# Designing a minibinder for the repressor YcgE

The target is the HTH-type transcriptional repressor YcgE from Dermatophilus congolensis.

Target sequence: MKIGDLALRAGVTVKALRYYESLGLLSPGRSENGYRVYSERDFLVTCEIRHLASCGIPPSRVRPFIECLDSGNEYSDDCPEAARLYEETMVEIERVMGELTRRHATLGEHLRRREERRLAAESSSLGD

Starting minibinder sequence: MKEKFKELIKLMDENQGGFAEHVRKALEEIFPDDKPKQSYIFNQFEFAYLETDDDDDDDEDYEAYFAKLSIFIDEDDLEGLFNKLKKKI

Co-folded model of the target and the binder:
């Protein structure tokens, strides 16, 4: 299939497909006229790249998953290097969770202080 | 600060190839002791770059990744990153 057909079918941009090829993740064949021709394997790899991206693993890091499948494994994460990338991504996510937790607590404290000021203002009003 | 993020993505698009390594190196200089933060910030640039299209430069393509990137960097950090990357070009 041509690059536009693959992009439409896999739900990615043509730019993304060119980037995946530059990373060595896709290896399209050539037609008699020299146009890139993508295989069913290229479609499945593109779908795997999208899945891993949804988990926070960008295309620049997915080669071990693709190589694991190319080695005949049933799942892209059957290989130890893929498991390490999951663990590294989890650490990155934990850093984000920590920062968001801190922000949530800070806003909670601001709301508490605001409520204290509001109640203090109401107490002054009641003294009238 | 969102405009600086857009400029950096446009710069990445114009300078195909080695630009990603320059971004990684600049992040190592700005956040030298925090590899998970470096990686997370870099990932947002990579995802945003992939969502942009020369023919469709919609602001929605940037918003989600800018919001995620802003968790860890402010306007001064982003300006510093831009200046480092411009020197490498």
């Amino acid at each position: 299939m041509k690059i536009g057909d693959l992009a439409l079918r896999a739900g990615v941009t043509v730019k993304a497909l060119r980037y995946y090829e530059s990373l060595g993740l896709l290896s399209p064949g050539r037609s008699e006229n020299g146009y890139r021709v993508y295989s069913e394997r290229d479609f499945l790899v593109t779908c795997e790249i999208r899945h891993l991206a949804s988990c926070g693993i960008p295309p620049s890091r997915v080669r071990p998953f693709i190589e694991c499948l190319d080695s005949g494994n049933e799942y892209s994460d059957d290989c130890p290097e893929a498991a390490r990338l999951y663990e590294e991504t989890m650490v990155e996510i934990e850093r984000v969770m920590g920062e968001l937790t801190r922000r949530h607590a800070t806003l909670g404290e601001h709301l508490r202080r605001r409520e204290e000021r509001r109640l203090a203002a109401e107490s002054s009003s009641l003294g009238d | 600060m969102k405009e600086k993020f857009k400029e950096l993505i446009k710069l990445m698009d114009e300078n195909q190839g080695g630009f990603a390594e320059h971004v990684r190196k600049a992040l190592e200089e700005i956040f030298p002791d925090d590899k998970p933060k470096q990686s997370y910030i870099f990932n947002q640039f990579e995802f945003a770059y992939l969502e942009t299209d020369d023919d469709d430069d919609d602001d929605e393509d940037y918003e989600a990744y800018f919001a995620k990137l802003s968790i860890f960097i402010d306007e001064d950090d982003l300006e510093g990153l831009f200046n480092k990357l411009k020197k490498k070009i």

All structures and effects on binding described here are computed predictions, not measurements.

## Trial 1: Y49F

Y49F leaves predicted affinity about the same, and the starting design stays. Y49, in the binder's third helix, lies against the target's K15 and Y19 and makes a hydrogen bond to K15 through its backbone. Phenylalanine retains all of these contacts. The two side chains differ only by a hydroxyl group, which therefore seems to contribute little here.

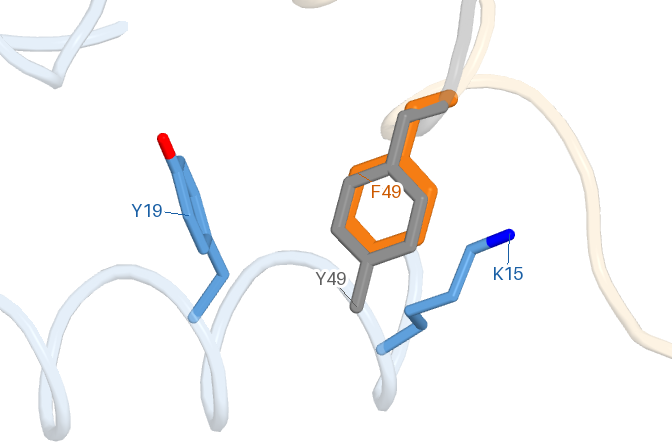
Y49F beside the target's K15 and Y19, with the old side chain in gray, the new one in orange and target residues in blue. Dashes in these pictures mark polar contacts in a single prediction; the text goes by what most predictions agree on, which may be fewer bonds.

## Trial 2: P36Y + K37D

P36Y + K37D is predicted to weaken binding and is not kept. At the start of the third helix, P36 rests against the target's V91, E92 and R95, while K37 holds a positive charge near the equally positive R95. Aspartate might be expected to relieve that repulsion, but the variant cannot be placed reliably on the target, so its contacts are unknown. Tyrosine may be too bulky for the space proline fills, although the two changes cannot be judged separately.

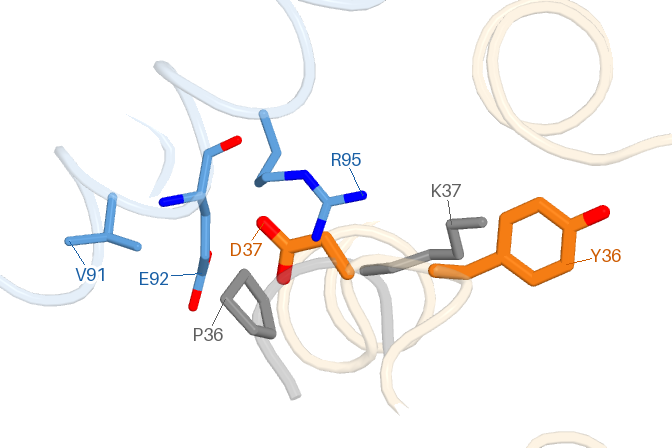
P36Y + K37D laid onto the earlier design's pose, with the target's V91, E92 and R95.

## Trial 3: E46I + Y49L

With E46I + Y49L, predicted affinity holds roughly steady, and neither change is adopted. E46, in the third helix, makes hydrogen bonds to the target's Y19 and S60, including the S60 backbone, and touches P58 and P59. Isoleucine has no polar side-chain group and only grazes Y19. Leucine at binder position 49 retains the contact and backbone hydrogen bond with the target's K15 but no longer reaches Y19.

Elsewhere, the binder's R24 and N43 lose their hydrogen bonds to the target's S60 and E92, while its D13 settles against K15. The contacts do not explain why so many losses cost so little.

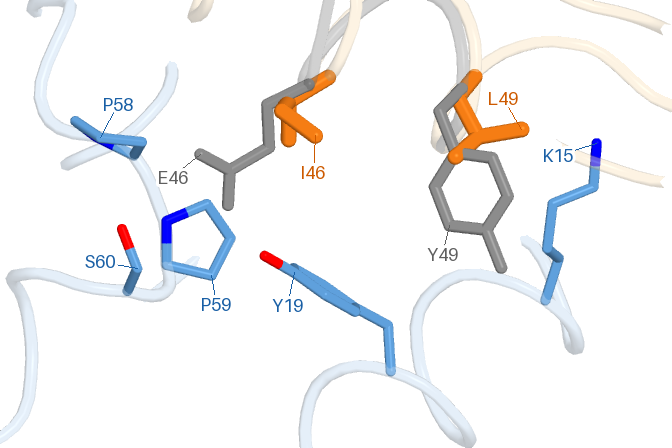
E46I + Y49L with the target's K15, Y19, P58, P59 and S60.

## Trial 4: S39R

S39R makes no appreciable difference to predicted binding and is set aside. S39, in the third helix, touches the target's E92. Arginine adds a salt bridge to that glutamate, but also brings its positive charge close to the target's R61, so attraction and repulsion may cancel. The binder also loses the hydrogen bond from R24 to the target's S60 and the contact between F72 and the target's E99.

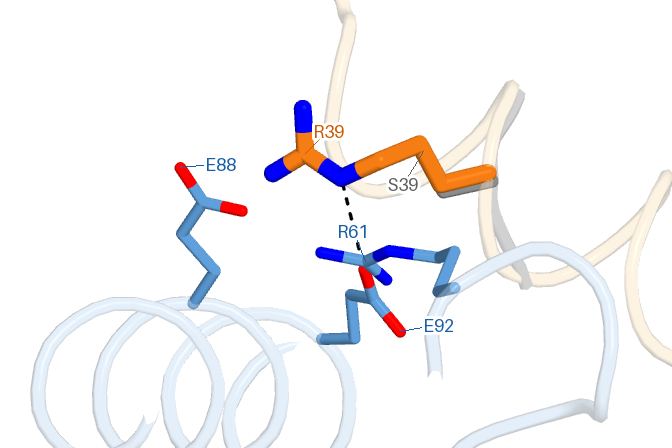
S39R with the target's R61, E88 and E92.

## Trial 5: Y40L + F47L

Predicted affinity falls with Y40L + F47L, so both aromatic residues stay. Both sit in the third helix, where Y40 meets the target's V96 and F47 covers its A53, G56 and P58. No dependable bound arrangement emerges for the variant. Leucine is hydrophobic too, but it is shorter and lacks a flat ring to lay over small residues such as glycine and proline. Poorer coverage is a plausible cause, though either change could be responsible.

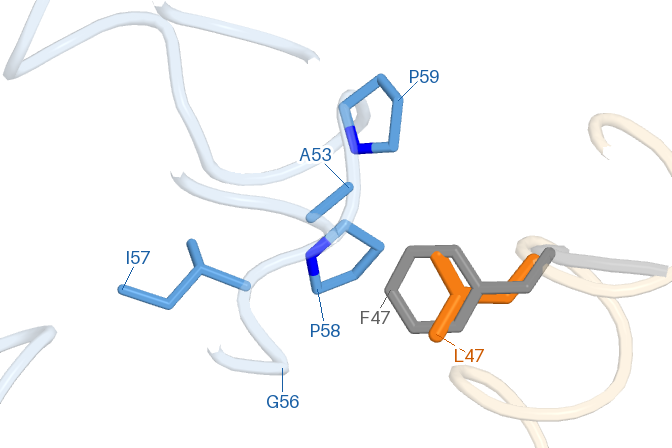
F47L with the target's A53, G56, I57, P58 and P59.

## Trial 6: N43R + E46K

The N43R + E46K variant is predicted to bind more weakly and is dropped. N43, in the third helix, touches the target's P58 and makes a hydrogen bond to E92. One turn along, E46 bonds to the target's Y19 and S60. The variant's position on the target is uncertain. Since isoleucine is tolerated at binder position 46 in trial 3, losing the glutamate's bonds is unlikely to be the whole explanation. Two long, positive side chains may crowd this patch or be repelled by the target's R61.

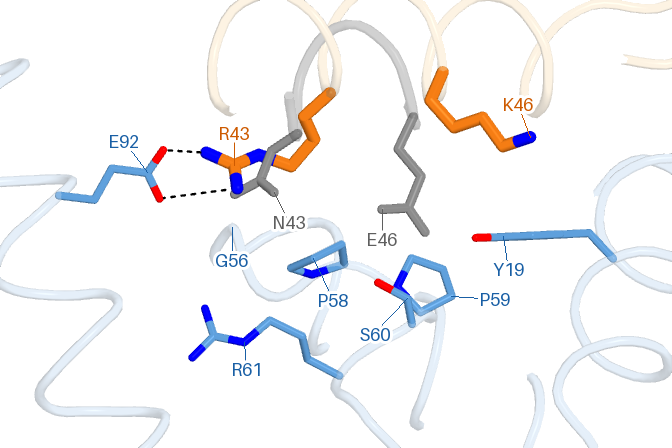
N43R + E46K with the target's Y19, G56, P58, P59, S60, R61 and E92.

## Trial 7: D13E

Predicted affinity is essentially unchanged by D13E, and aspartate is retained. D13, in the binder's first helix, forms a salt bridge with the target's K15. Glutamate carries the same charge on a longer side chain and forms the same bridge, while the binder's L50 loses contact with the target's A16. The flexible lysine can apparently accommodate an acid of either length.

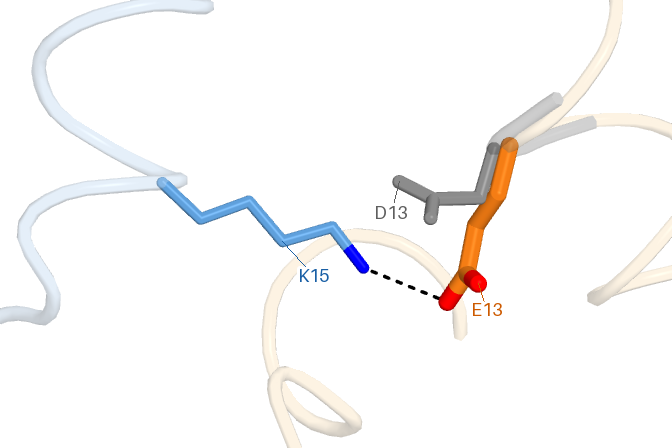
D13E beside the target's K15.

## Trial 8: E46I

On its own, E46I is predicted to neither strengthen nor weaken binding noticeably, and it is not carried forward. The hydrogen bonds to the target's Y19 and S60 disappear, and isoleucine only brushes Y19 and P59. The binder's Y49 also loses contact with Y19, while its N43 gains a hydrogen bond to the backbone of the target's G56.

That new bond may compensate in part. A charged group also pays a price for leaving water, so the glutamate's bonds may bring less net benefit than they appear to.

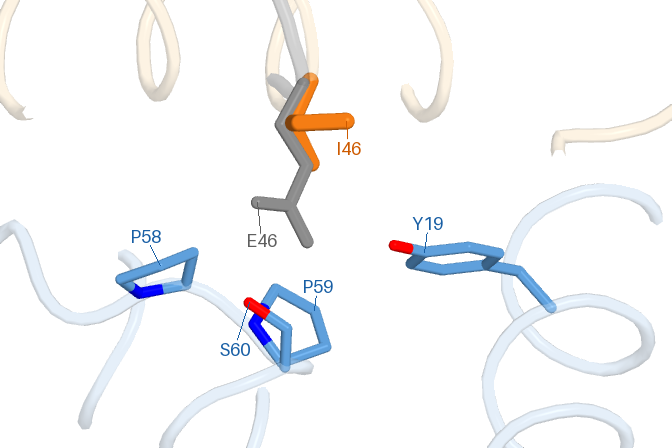
E46I with the target's Y19, P58, P59 and S60.

## Trial 9: P36V

P36V is predicted to strengthen binding, and the variant becomes the best design so far. Proline touches the target's V91, E92 and R95, whereas valine here touches only E92 and R95. The binder's R24, S39 and F72 also lose interactions with the target's S60, E92 and E99, respectively, so the contacts do not account for the gain. One possibility is that valine, still compact and nonpolar, frees the backbone from proline's ring and lets the third helix sit more comfortably.

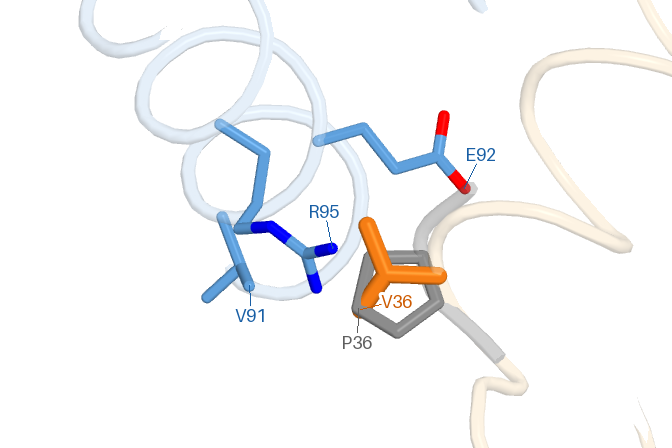
P36V with the target's V91, E92 and R95.

## Trial 10: D34Y + Y49S

Predicted affinity falls sharply with D34Y + Y49S, and the best design so far stands. D34, in the loop before the third helix, forms a salt bridge with the target's R95 that neutral tyrosine cannot make. At binder position 49, serine removes most of the surface that lies against the target's K15 and Y19, far more than phenylalanine or leucine does. The variant has no reliably predicted placement, and either loss, or both, could be the cause.

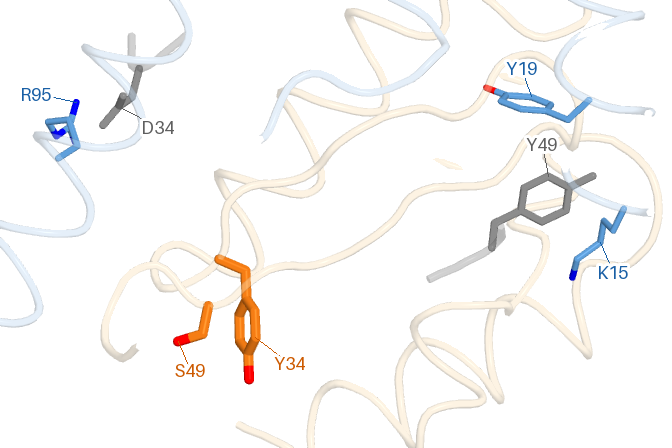
D34Y + Y49S laid onto the earlier design's pose, with the target's K15, Y19 and R95.

## Trial 11: D34Y + S70E

The D34Y + S70E variant is predicted to bind much more weakly and is discarded. Its bound arrangement is also uncertain. S70, in the fourth helix, makes a hydrogen bond to the target's R103 through its backbone, something glutamate could in principle preserve. D34Y again removes the charge that pairs with the target's R95. Its presence in two large losses casts suspicion on it, but neither trial isolates it.

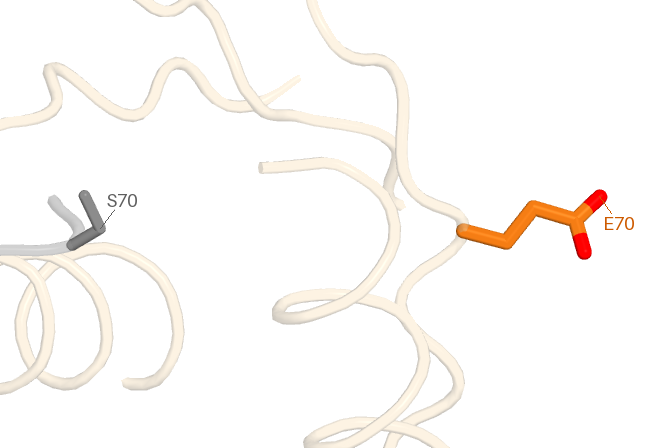
S70E laid onto the earlier design's pose, with no target residue close enough to be drawn.

## Trial 12: Q16P + A20L

Predicted affinity rises with Q16P + A20L, and both changes join P36V in the best design so far. The binder's Q16 and A20, in its second helix, have no persistent contact with the target. Proline and leucine both lie against the target's Y19, whose ring offers a broad surface for nonpolar side chains. Enlarging the hydrophobic contact around this tyrosine probably explains the gain, though the share of each change is unknown.

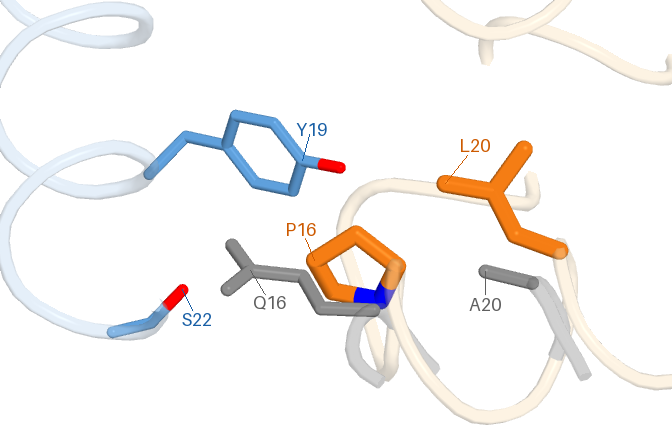
Q16P + A20L with the target's Y19 and S22.

## Trial 13: D53L

D53L leaves predicted binding about where it is and is not adopted. The binder's D53, in the loop after the third helix, only skims the target's T13 and K15. Leucine makes fuller contact with the target's K15, A16 and Y19, and its backbone forms a hydrogen bond to T13. However, the binder's Y49 loses both its contact and its backbone bond with K15, and E46 no longer rests against Y19. The new interactions seem to replace existing ones rather than add to them.

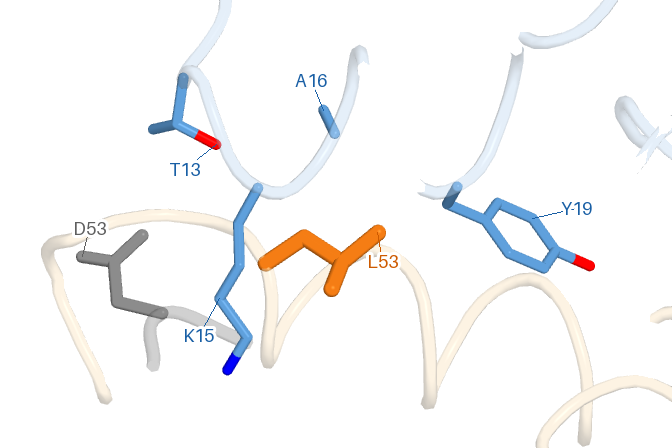
D53L with the target's T13, K15, A16 and Y19, the old binder laid onto the new pose.

## Trial 14: R24K

Predicted affinity hardly moves with R24K, so arginine stays. This second-helix residue bonds to the target's S60 in the starting design, but has no lasting target contact in the best design so far. Lysine has none either. A swap that preserves charge and involves no contacts would be expected to matter little.

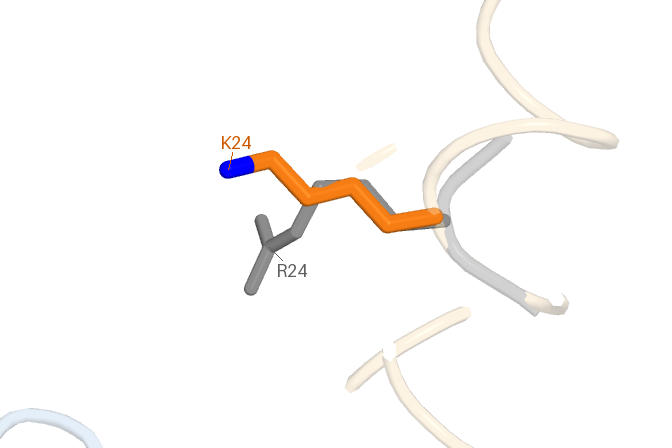
R24K, with no target residue close enough to be drawn.

## Trial 15: S39Q + F72M

S39Q + F72M is predicted to tighten binding, and both changes enter the best design so far. At this stage, the binder's S39 makes hydrogen bonds to the target's R61 and E92. Glutamine lies against both residues without those bonds and, unlike the arginine of trial 4, brings no positive charge toward R61. In the fourth helix, methionine touches the target's R95 and V96, just as phenylalanine does.

The partners are the same, so the contacts give no clear reason for the gain. The flexible new side chains may fit the surface better, but neither can be credited alone.

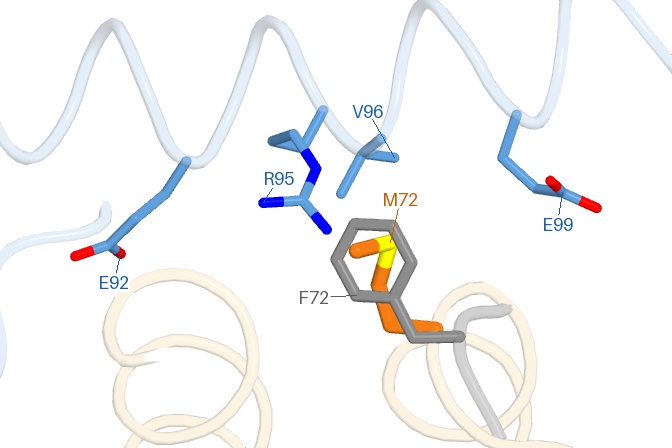
F72M with the target's E92, R95, V96 and E99.

## Trial 16: D34L

Predicted affinity falls with D34L, and aspartate is kept. Leucine loses the salt bridge to the target's R95 and makes no sustained contact in its place. The binder's K37 is no longer close to R95, but relief of that repulsion is evidently not enough. This single change supports the inference that a negative charge matters at binder position 34, consistent with both D34Y variants.

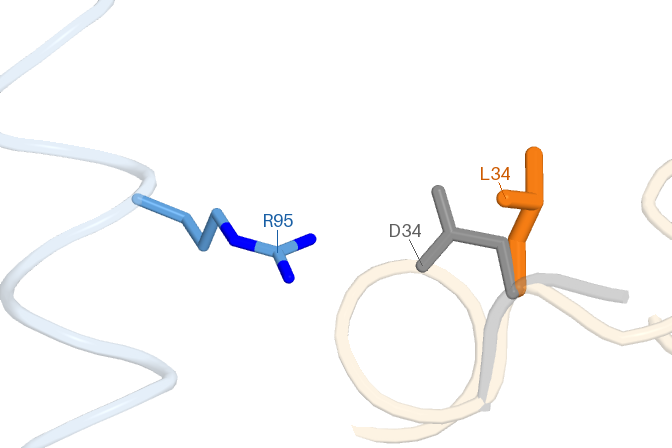
D34L beside the target's R95.

## The final design

The best design overall comes from trial 15 and carries Q16P + A20L + P36V + S39Q + F72M. It is predicted to bind much more tightly than the starting design, with a confidently modelled interface.

Final sequence: MKEKFKELIKLMDENPGGFLEHVRKALEEIFPDDKVKQQYIFNQFEFAYLETDDDDDDDEDYEAYFAKLSIMIDEDDLEGLFNKLKKKI

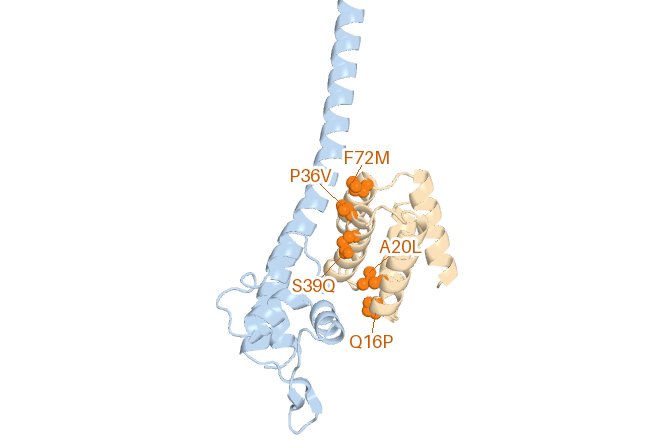
The whole final complex, with the target in pale blue, the binder in pale orange and the side chains that differ from the start as orange spheres.

## What this target wants from a binder

The predictions favor nonpolar cover around the target's Y19, supplied by the binder's P16, L20, Y49 and L50. Binder position 49 also accepts phenylalanine or, alongside E46I, leucine. The target's neighboring K15 takes backbone hydrogen bonds from Y49 and T52 and, in the final design, a salt bridge from D54.

In the middle of the interface, the binder's F47 covers the target's A53 and G56 through P58, and Y40 meets its V96. The predictions favor retaining these rings over replacing both with leucine. The binder's N43 and E46 provide hydrogen bonds to the target's E92, Y19 and S60, although those of E46 appear dispensable.

Along the target helix running from V91 to R103, the clearest predicted preferences are aspartate at binder position 34, paired with R95, and compact valine at position 36. Neutral Q39 and flexible M72 are favored as a pair, while the binder's I71 adds nonpolar contact with the target's V96, E99 and L100.

The predictions argue against removing the charge at binder position 34, combining tyrosine at 36 with aspartate at 37, or placing positive residues at both 43 and 46. They also give little reward for a new contact that displaces an old one or brings like charges together.